An antibody against the loops of HI_0719

A site made of loops offers a binder exposed backbone, scattered nonpolar side chains and a few charges, all to be matched at once. This is the problem posed to an antibody Fv by the RutC family protein HI_0719 of Haemophilus influenzae. Every structure and change in binding described here is computed, not measured.

Target: MMTQIIHTEKAPAAIGPYVQAVDLGNLVLTSGQIPVNPATGEVPADIVAQARQSLENVKAIIEKAGLTAADIVKTTVFVKDLNDFAAVNAEYERFFKENNHPNFPARSCVEVARLPKDVGLEIEAIAVRK

Starting antibody: VH: QVQLVQSGAEVKKPGASVKVSCKASGYTLTYYLMHWVRQAPGQGLEWMGRIDPQVGITKYAPRLQDRVTMTRDTSTSTVYMELSSLRSEDTAVYYCARYDFLESTFDYWGQGTTVTVSS VL: DVVMTQSPLSLPVTLGQPASISCKSSQSRPDVNIAQYLNWFQQRPGQSPRRLIYEASKRASGVPDRFSGSGSGTDFTLKISRVEAEDVGVYYCMQANWVSATFGQGTRLEIK

The predicted pose of the binder on its target:
């Protein structure tokens, strides 16, 4: 079994001792995606826009591996402030519906003390290759 | 201790190419983006582009994109900037600068490499 | 494309007096906090640029507290509370992120 490294310019460059994703053949595991726009290098100020950007970054990485957002089976959502949960949850639901996800992924959502660049959330994902 | 040490001064004729090296020490090259910035005599700083040394992918300033190439050699912890079809207006000091994403800044700069283009 | 505009471009100052340099970004995206990416650098004659301020107002390590940065939206300011002889040089604002960087034209600070 060979582990393949996934990289795409459609998600933020991996800066540090990590890669955007590893592809194990049957599983693809993404790094945590903070809401940096890969085209502009900027983070949206609004938490709903941040949630969308992190999900789009995850999607871009999954698509580079030859899968779709509908193949995501697990997410972990790290939020700075759980008072944002309802707003994040609404955008999360909209994202997976737009991407024709059959059932929604399994999910953990946790509040954290601090995220890189003091962003409002970070999202990682696991996808399965059928 | 982070250091960026650049190759020595170069004198070139118009139409030639120059390749400037920037050797990184005191940190792991592939964990940071590297930018290149130049400064013509008496002029301001001009951003030229940057490279992601982990994967070798680059982004260049539009004015230079047809003539500039950035590469790296991770085994020697070195990045390179090559500028082709040199003109007299390319006479400048060329700097490498390390990008720190947490602070969104250039936290370390090379000492500069003077490139003189003259006929 | 973003253009960073500094004023003044030349700043003669008497020793011990304050100095102030303005930097304006040409582009405003109301959904982006430009201050997060806003830097100030000092370049002394014959030297590489030196980091002064990052994130619009945070002083880099080793920078004297007479230097301060401020601003929001598209308008930013570098202040020197008391100019010293060693402050002679050119000052640049810069906006940088994962993708690219843009410098202002520079402000040459000189002692009268």

Antibody residues are marked HC (heavy chain) or LC (light chain), and unmarked residues are the target's. Numbering is sequential along each chain.

1. The edits are HC glutamine 54 to valine, valine 55 to histidine and serine 104 to aspartate, with LC valine 32 to lysine. The old residues touch Tyr18, His7, Lys117 and Glu42, respectively. The design scores far below the start. No reliable pose emerges, so contacts cannot explain why.

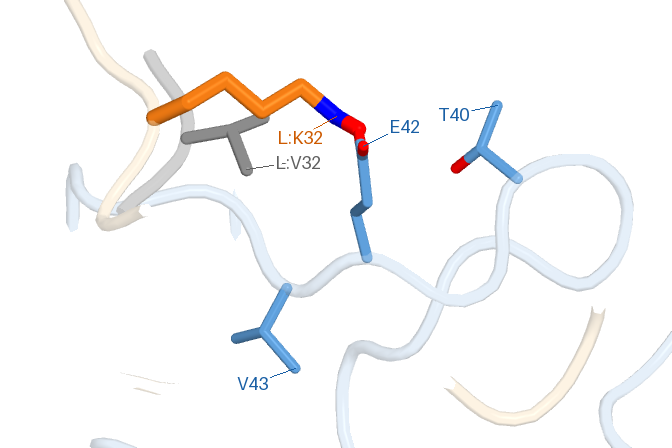
LC valine 32 to lysine, with the old side chain gray, the new one orange and target Thr40, Glu42 and Val43 blue. Here and below, any dashes link polar atoms that lie close in one sampled model; only those that persist from model to model count as bonds in the text.

2. This round changes HC tyrosine 31 to methionine, valine 55 to threonine, isoleucine 57 to glutamine and phenylalanine 101 to leucine. Together the originals cover His7, Glu9, Ile15 through Pro17, Pro116 and Lys117. Predicted affinity is much lower, and the antibody's placement is too uncertain to interpret.

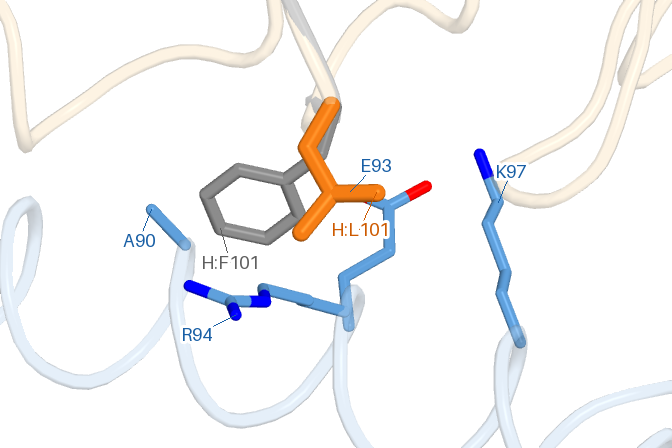
HC phenylalanine 101 to leucine near Glu93, Arg94 and Lys97, with the old binder overlaid on the new pose.

3. LC tryptophan 98 to glutamine replaces a CDR-L3 ring lying against Pro12, Ala13, Ile15, Ile34 and Val36. The calculation favors the edit, which enters the running best. Glutamine keeps Ile15 and Val36 and hydrogen-bonds to the Ala13 backbone, while HC Phe101 reaches Ile34 and LC Val99 reaches Ala39. A slimmer, flexible side chain probably lets its neighbors settle closer.

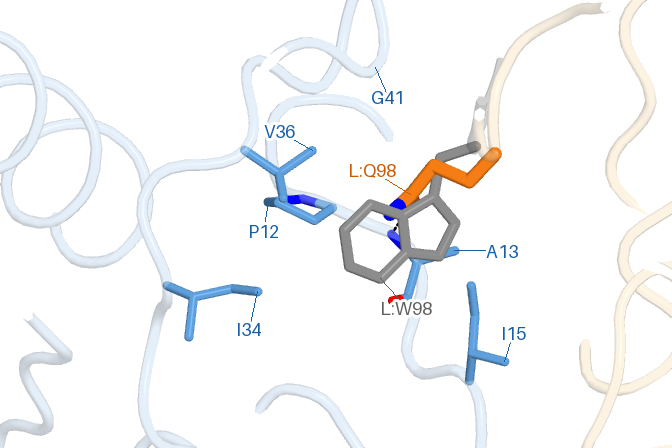
LC tryptophan 98 to glutamine among Ala13, Ile15, Ile34 and Val36.

4. HC threonine 30 to isoleucine, aspartate 52 to asparagine and valine 55 to glutamate accompany LC glutamine 36 to lysine. The first two originals graze Gly16 and Ala13, and the others contact His7 and Lys117. The set is strongly disfavored. HC Asn52 bonds to the Ala14 backbone and LC Lys36 pairs with Asp118, but LC Gln98 loses Ala13 and Ile15, which may outweigh both gains.

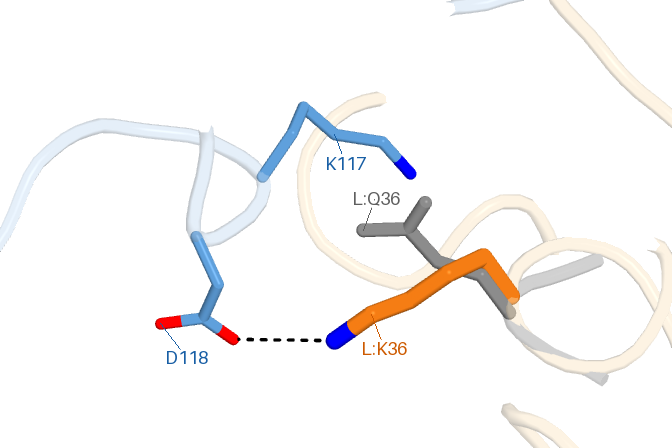
LC glutamine 36 to lysine beside Lys117 and Asp118.

5. The edits are HC aspartate 52 to glutamate, glutamine 54 to lysine, isoleucine 57 to valine and phenylalanine 106 to leucine. The first two originals skim the loop around Ala14, the third rests on His7 and Glu9, and the fourth makes no lasting contact. Predicted affinity is slightly higher, and all four are kept. HC Glu52 lies against Ala13, and HC Lys54 bonds to the backbone of Ala14, Gly16 and Tyr18. Its ammonium group plausibly suits a cluster of carbonyl oxygens, though no edit is isolated.

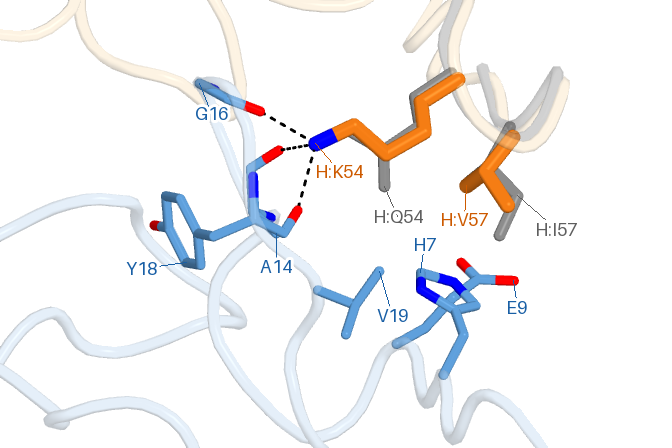
HC glutamine 54 to lysine and isoleucine 57 to valine, with His7, Glu9, Ala14, Gly16 and Tyr18.

6. HC glutamate 52 to tyrosine, leucine 102 to tyrosine and serine 104 to glutamate join LC asparagine 97 to glutamine. The outgoing residues meet Ala13, Pro116, Lys117 and the Thr40 backbone. The result scores far below the running best. Without a dependable pose, crowding by two new rings is only a guess.

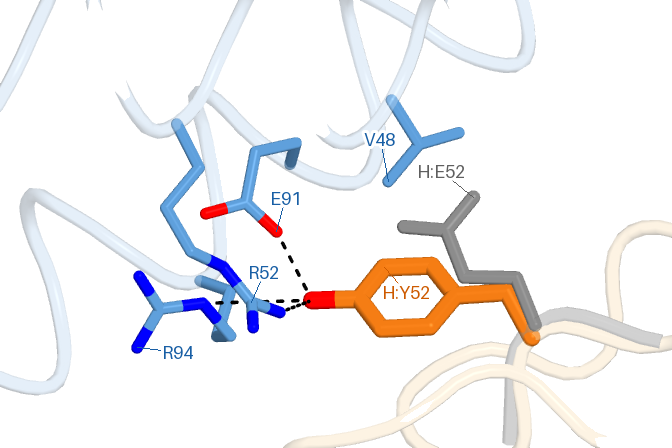
HC glutamate 52 to tyrosine near target Arg52, Glu91 and Arg94, with the old binder overlaid on the new pose.

7. HC tyrosine 32 to glycine and lysine 54 to leucine come with LC glutamine 36 to serine and glutamine 98 to phenylalanine. The tyrosine brushes Ile15, and the other three bond to target backbone. The combination is predicted to be very harmful. LC Phe98 packs broadly, but those bonds vanish, and HC Leu33 and HC Tyr99 leave Ile15. Added nonpolar contact apparently cannot compensate.

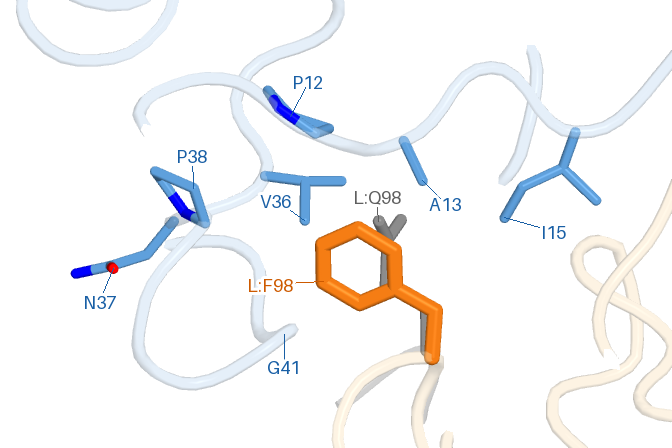
LC glutamine 98 to phenylalanine among Pro12, Ile15, Val36 and Pro38.

8. HC glutamate 103 to tyrosine alters a CDR-H3 residue with no stable target partner. Predicted affinity is lower. The ring only grazes Lys117, which loses its hydrogen bond with the HC Phe101 backbone. The acid may help indirectly, through loop shape or attraction to that lysine.

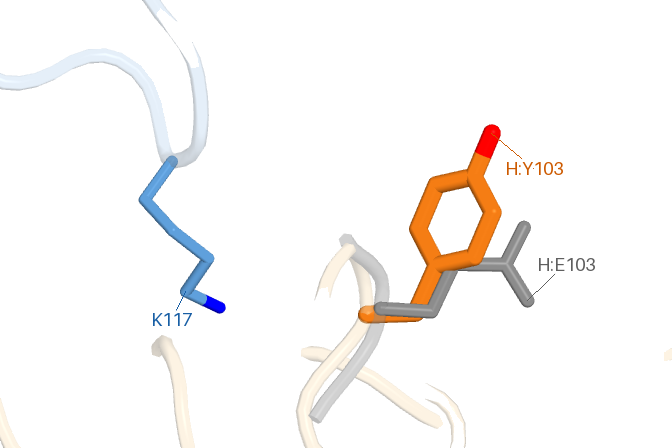
HC glutamate 103 to tyrosine beside Lys117.

9. The edits are HC leucine 102 to glutamate and LC arginine 29 to lysine, valine 32 to tryptophan and asparagine 97 to glutamine. The leucine touches Pro116, and the rest engage Thr40 through Glu42. The calculation strongly disfavors them. HC Glu102 bonds to Lys117 and the Glu42 salt bridge survives, but hydrogen bonds to Thr40 and Glu42 disappear, perhaps because the larger residues fit poorly.

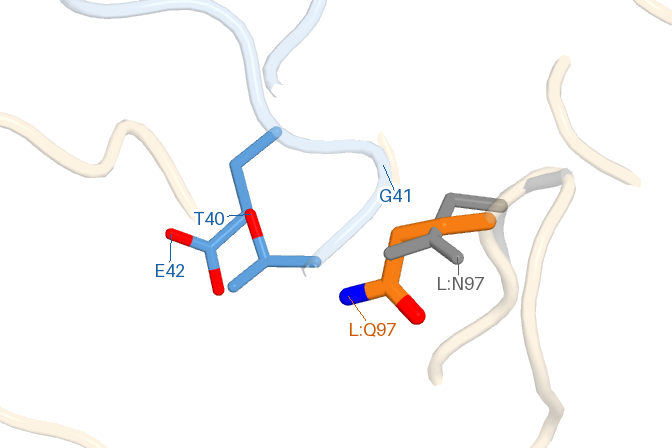
LC asparagine 97 to glutamine beside Thr40, Gly41 and Glu42.

10. HC valine 57 to isoleucine joins LC tyrosine 37 to asparagine, glutamine 98 to leucine and valine 99 to glycine. Their old partners include His7, the Val43 backbone, the Ala13 backbone and Ala39 through Gly41, respectively. Predicted affinity is far lower. Those contacts fade or vanish, and new bonds from HC Lys59 to the Pro38 and Ala39 backbone seem insufficient to replace them.

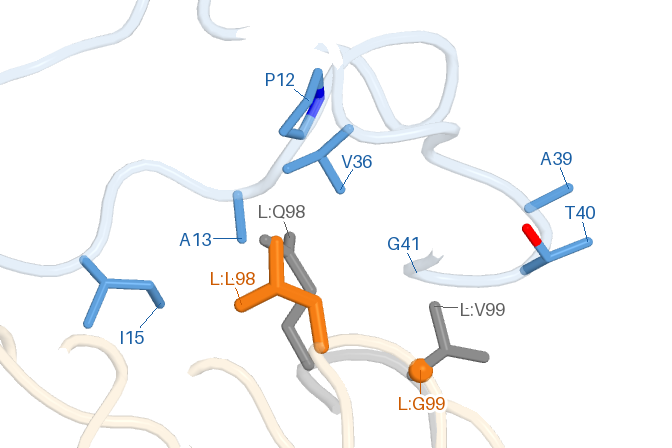
LC glutamine 98 to leucine and valine 99 to glycine, with Ala13, Ile15, Thr40 and Gly41.

11. HC glutamate 52 to phenylalanine and lysine 54 to tyrosine accompany LC arginine 29 to asparagine and asparagine 97 to lysine. The old HC pair holds the loop from Ala13 to Tyr18, and the LC pair holds Thr40 through Glu42. This design scores far below the running best. The rings find His7 and Ile5, and LC Lys97 takes over the Glu42 salt bridge, but losing four backbone partners probably costs more.

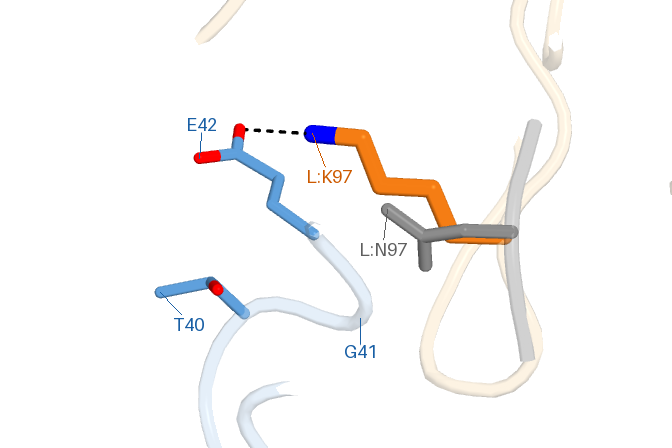
LC asparagine 97 to lysine beside Thr40, Gly41 and Glu42.

12. HC valine 57 to isoleucine comes with LC tyrosine 37 to asparagine, glutamine 98 to leucine and valine 99 to leucine, affecting the same contacts as round 10. The set is predicted to be harmful. The Val43 and Ala13 bonds again go, but LC Leu99 still covers Ala39 through Gly41. That packing likely explains why the loss is smaller than with glycine.

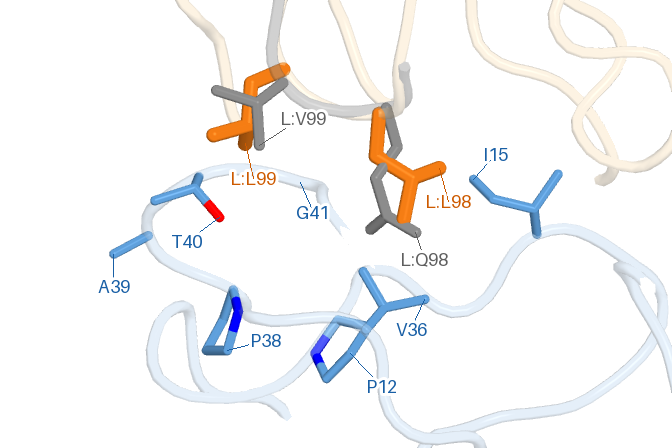
LC valine 99 to leucine and glutamine 98 to leucine, with Ile15, Ala39, Thr40 and Gly41.

13. This round changes HC glutamate 52 to leucine and LC valine 32 to serine, glutamine 98 to leucine and valine 99 to leucine. The originals touch Ala13, Ile15 and Ala39 through Glu42, among others. Predicted affinity is lower. Hydrogen bonds form to Gly41 and Glu42, while HC contacts at His7, Ala13 and Ile15 loosen, suggesting that one side gains at the other's expense.

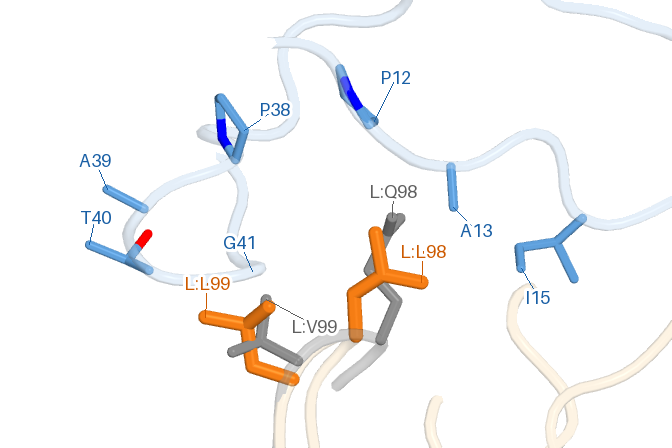
LC glutamine 98 to leucine and valine 99 to leucine, with Pro12, Ile15, Thr40 and Gly41.

14. HC tyrosine 31 to methionine replaces a CDR-H1 residue that lies on Gly16 and Pro17 and bonds backbone to backbone with Gly16. The edit is disfavored. Methionine keeps those contacts, yet others at Glu42, Val43 and Lys117 lapse. Local contacts do not explain this, although a rigid ring may steady the whole pose.

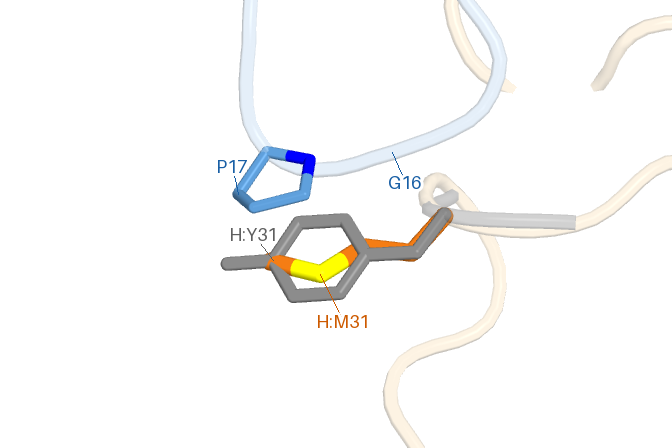
HC tyrosine 31 to methionine beside Gly16 and Pro17.

15. The edits are LC asparagine 33 to aspartate, alanine 56 to glycine, asparagine 97 to threonine and alanine 101 to glycine. Only LC Asn97 has firm contacts, with the Thr40 backbone and Gly41. The design scores above the running best and replaces it. Threonine keeps both contacts, and a few elsewhere lapse, so the gain has no clear source. LC Lys58 no longer sits near Arg114, which may relieve repulsion.

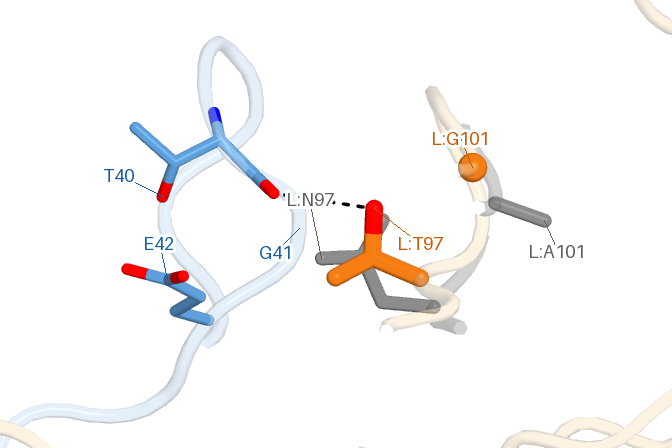
LC asparagine 97 to threonine and alanine 101 to glycine, with Thr40, Gly41 and Glu42.

16. LC glutamine 98 to methionine changes a residue whose only steady partner is now Ile15. The edit is predicted to be harmless but no help, and glutamine stays. Methionine adds Pro12 and Ala13, while HC contacts with His7 and Glu9 slip. A flexible, unbranched shape may matter more here than polarity.

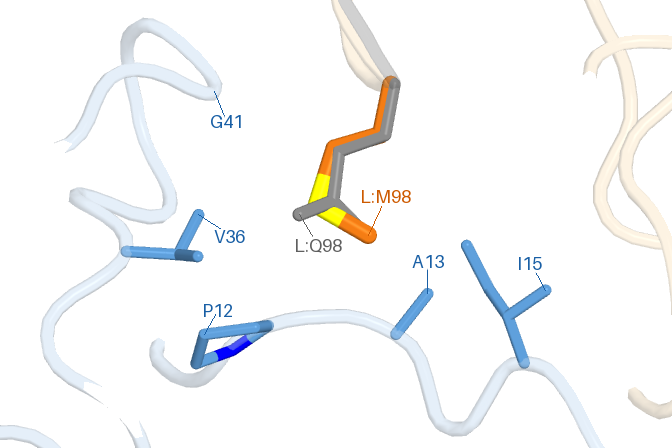
LC glutamine 98 to methionine among Pro12, Ala13 and Ile15.

17. HC valine 55 to leucine and leucine 102 to alanine join LC glutamine 27 to tyrosine and threonine 97 to histidine. The old residues meet His7, Pro116, Glu42 and Thr40. Predicted affinity is lower. Both new rings engage Glu42, but packing at Pro116 and Ala13 and two bonds to Gly16 are lost, probably a poor exchange.

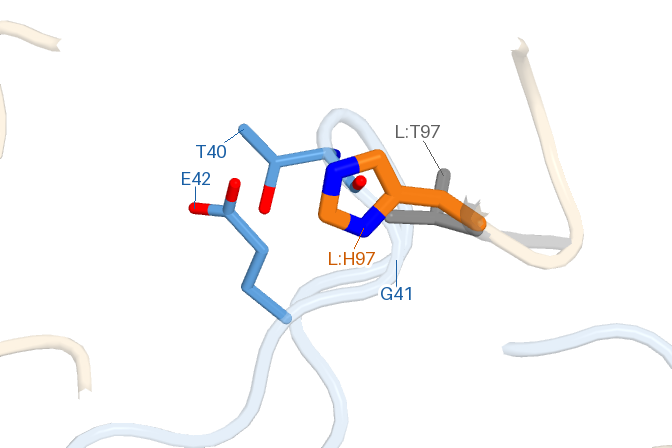
LC threonine 97 to histidine beside Thr40, Gly41 and Glu42.

18. The edits are HC tyrosine 31 to phenylalanine, tyrosine 32 to methionine, lysine 54 to serine and threonine 58 to histidine. The first and third originals hold the Gly16 loop, and the others brush Ile15 and Glu9. The calculation disfavors the set. HC Phe31 preserves its contacts, but serine seems too short for lysine's backbone bonds, and the salt bridge from HC Lys59 to Glu9 breaks.

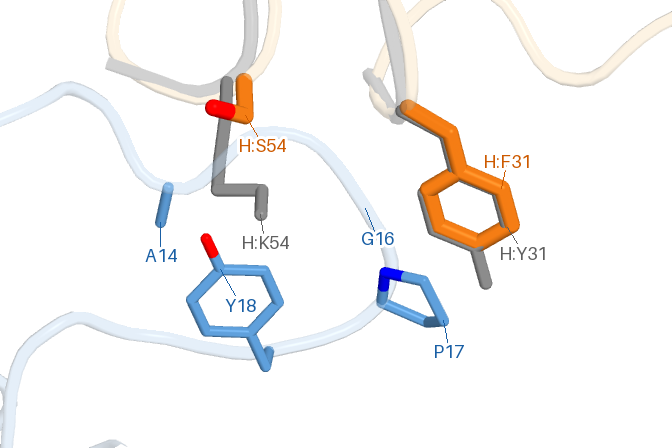
HC tyrosine 31 to phenylalanine and lysine 54 to serine, with Ala14, Gly16, Pro17 and Tyr18.

19. HC glutamate 52 to glutamine accompanies LC aspartate 33 to asparagine, glutamine 36 to lysine and leucine 38 to isoleucine. Only the glutamate has a lasting contact, with Ala13. Predicted affinity is much lower. HC Gln52 bonds to Ala14 and LC Lys36 pairs with Asp118, while HC Lys54 loses Ala14 and both HC valines leave His7. As in round 4, the new pairings may pull the antibody out of position.

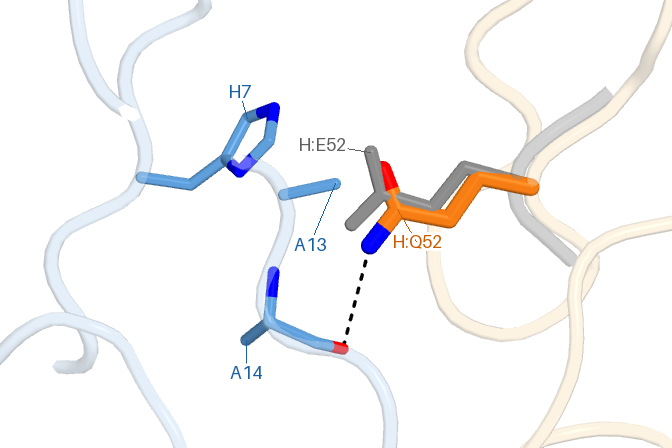
HC glutamate 52 to glutamine near His7, Ala13 and Ala14.

The best design is that of round 15, which also carries the edits of rounds 3 and 5. Its predicted affinity is far higher than the start's, and its interface is modelled with confidence.

Final antibody: VH: QVQLVQSGAEVKKPGASVKVSCKASGYTLTYYLMHWVRQAPGQGLEWMGRIEPKVGVTKYAPRLQDRVTMTRDTSTSTVYMELSSLRSEDTAVYYCARYDFLESTLDYWGQGTTVTVSS VL: DVVMTQSPLSLPVTLGQPASISCKSSQSRPDVDIAQYLNWFQQRPGQSPRRLIYEGSKRASGVPDRFSGSGSGTDFTLKISRVEAEDVGVYYCMQATQVSGTFGQGTRLEIK

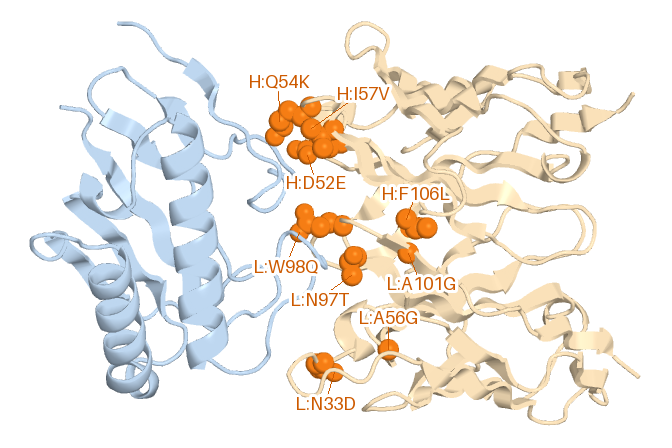
The final complex, with the target pale blue, the antibody pale orange and the side chains that differ from the start as orange spheres.

The predictions favor a binder that holds several loops at once. Around Ile15 they favor nonpolar HC Leu33 and HC Phe101, with glutamine or methionine at LC 98 in place of tryptophan. Nearby, they favor a ring at HC 31 over Gly16 and Pro17, a long hydrogen-bond donor at HC 54, compact nonpolar residues at HC 55 and 57 against His7, and HC Lys59 opposite Glu9.

From Ala39 to Ala45, the favored design bonds to backbone through LC Asp31, LC Tyr37 and LC Thr97, packs an aliphatic side chain at LC 99, and meets Glu42 with LC Arg29 and LC Gln27. HC Phe101, HC Leu102 and HC Ser104 hold Pro116 and Lys117.

Single edits argue against methionine at HC 31 and tyrosine at HC 103. Combined edits argue, less certainly, against glycine at LC 99, lysine at LC 36, rings at HC 52 and long side chains at LC 97. In these predictions, a new contact seldom pays for loosening the hold on another loop.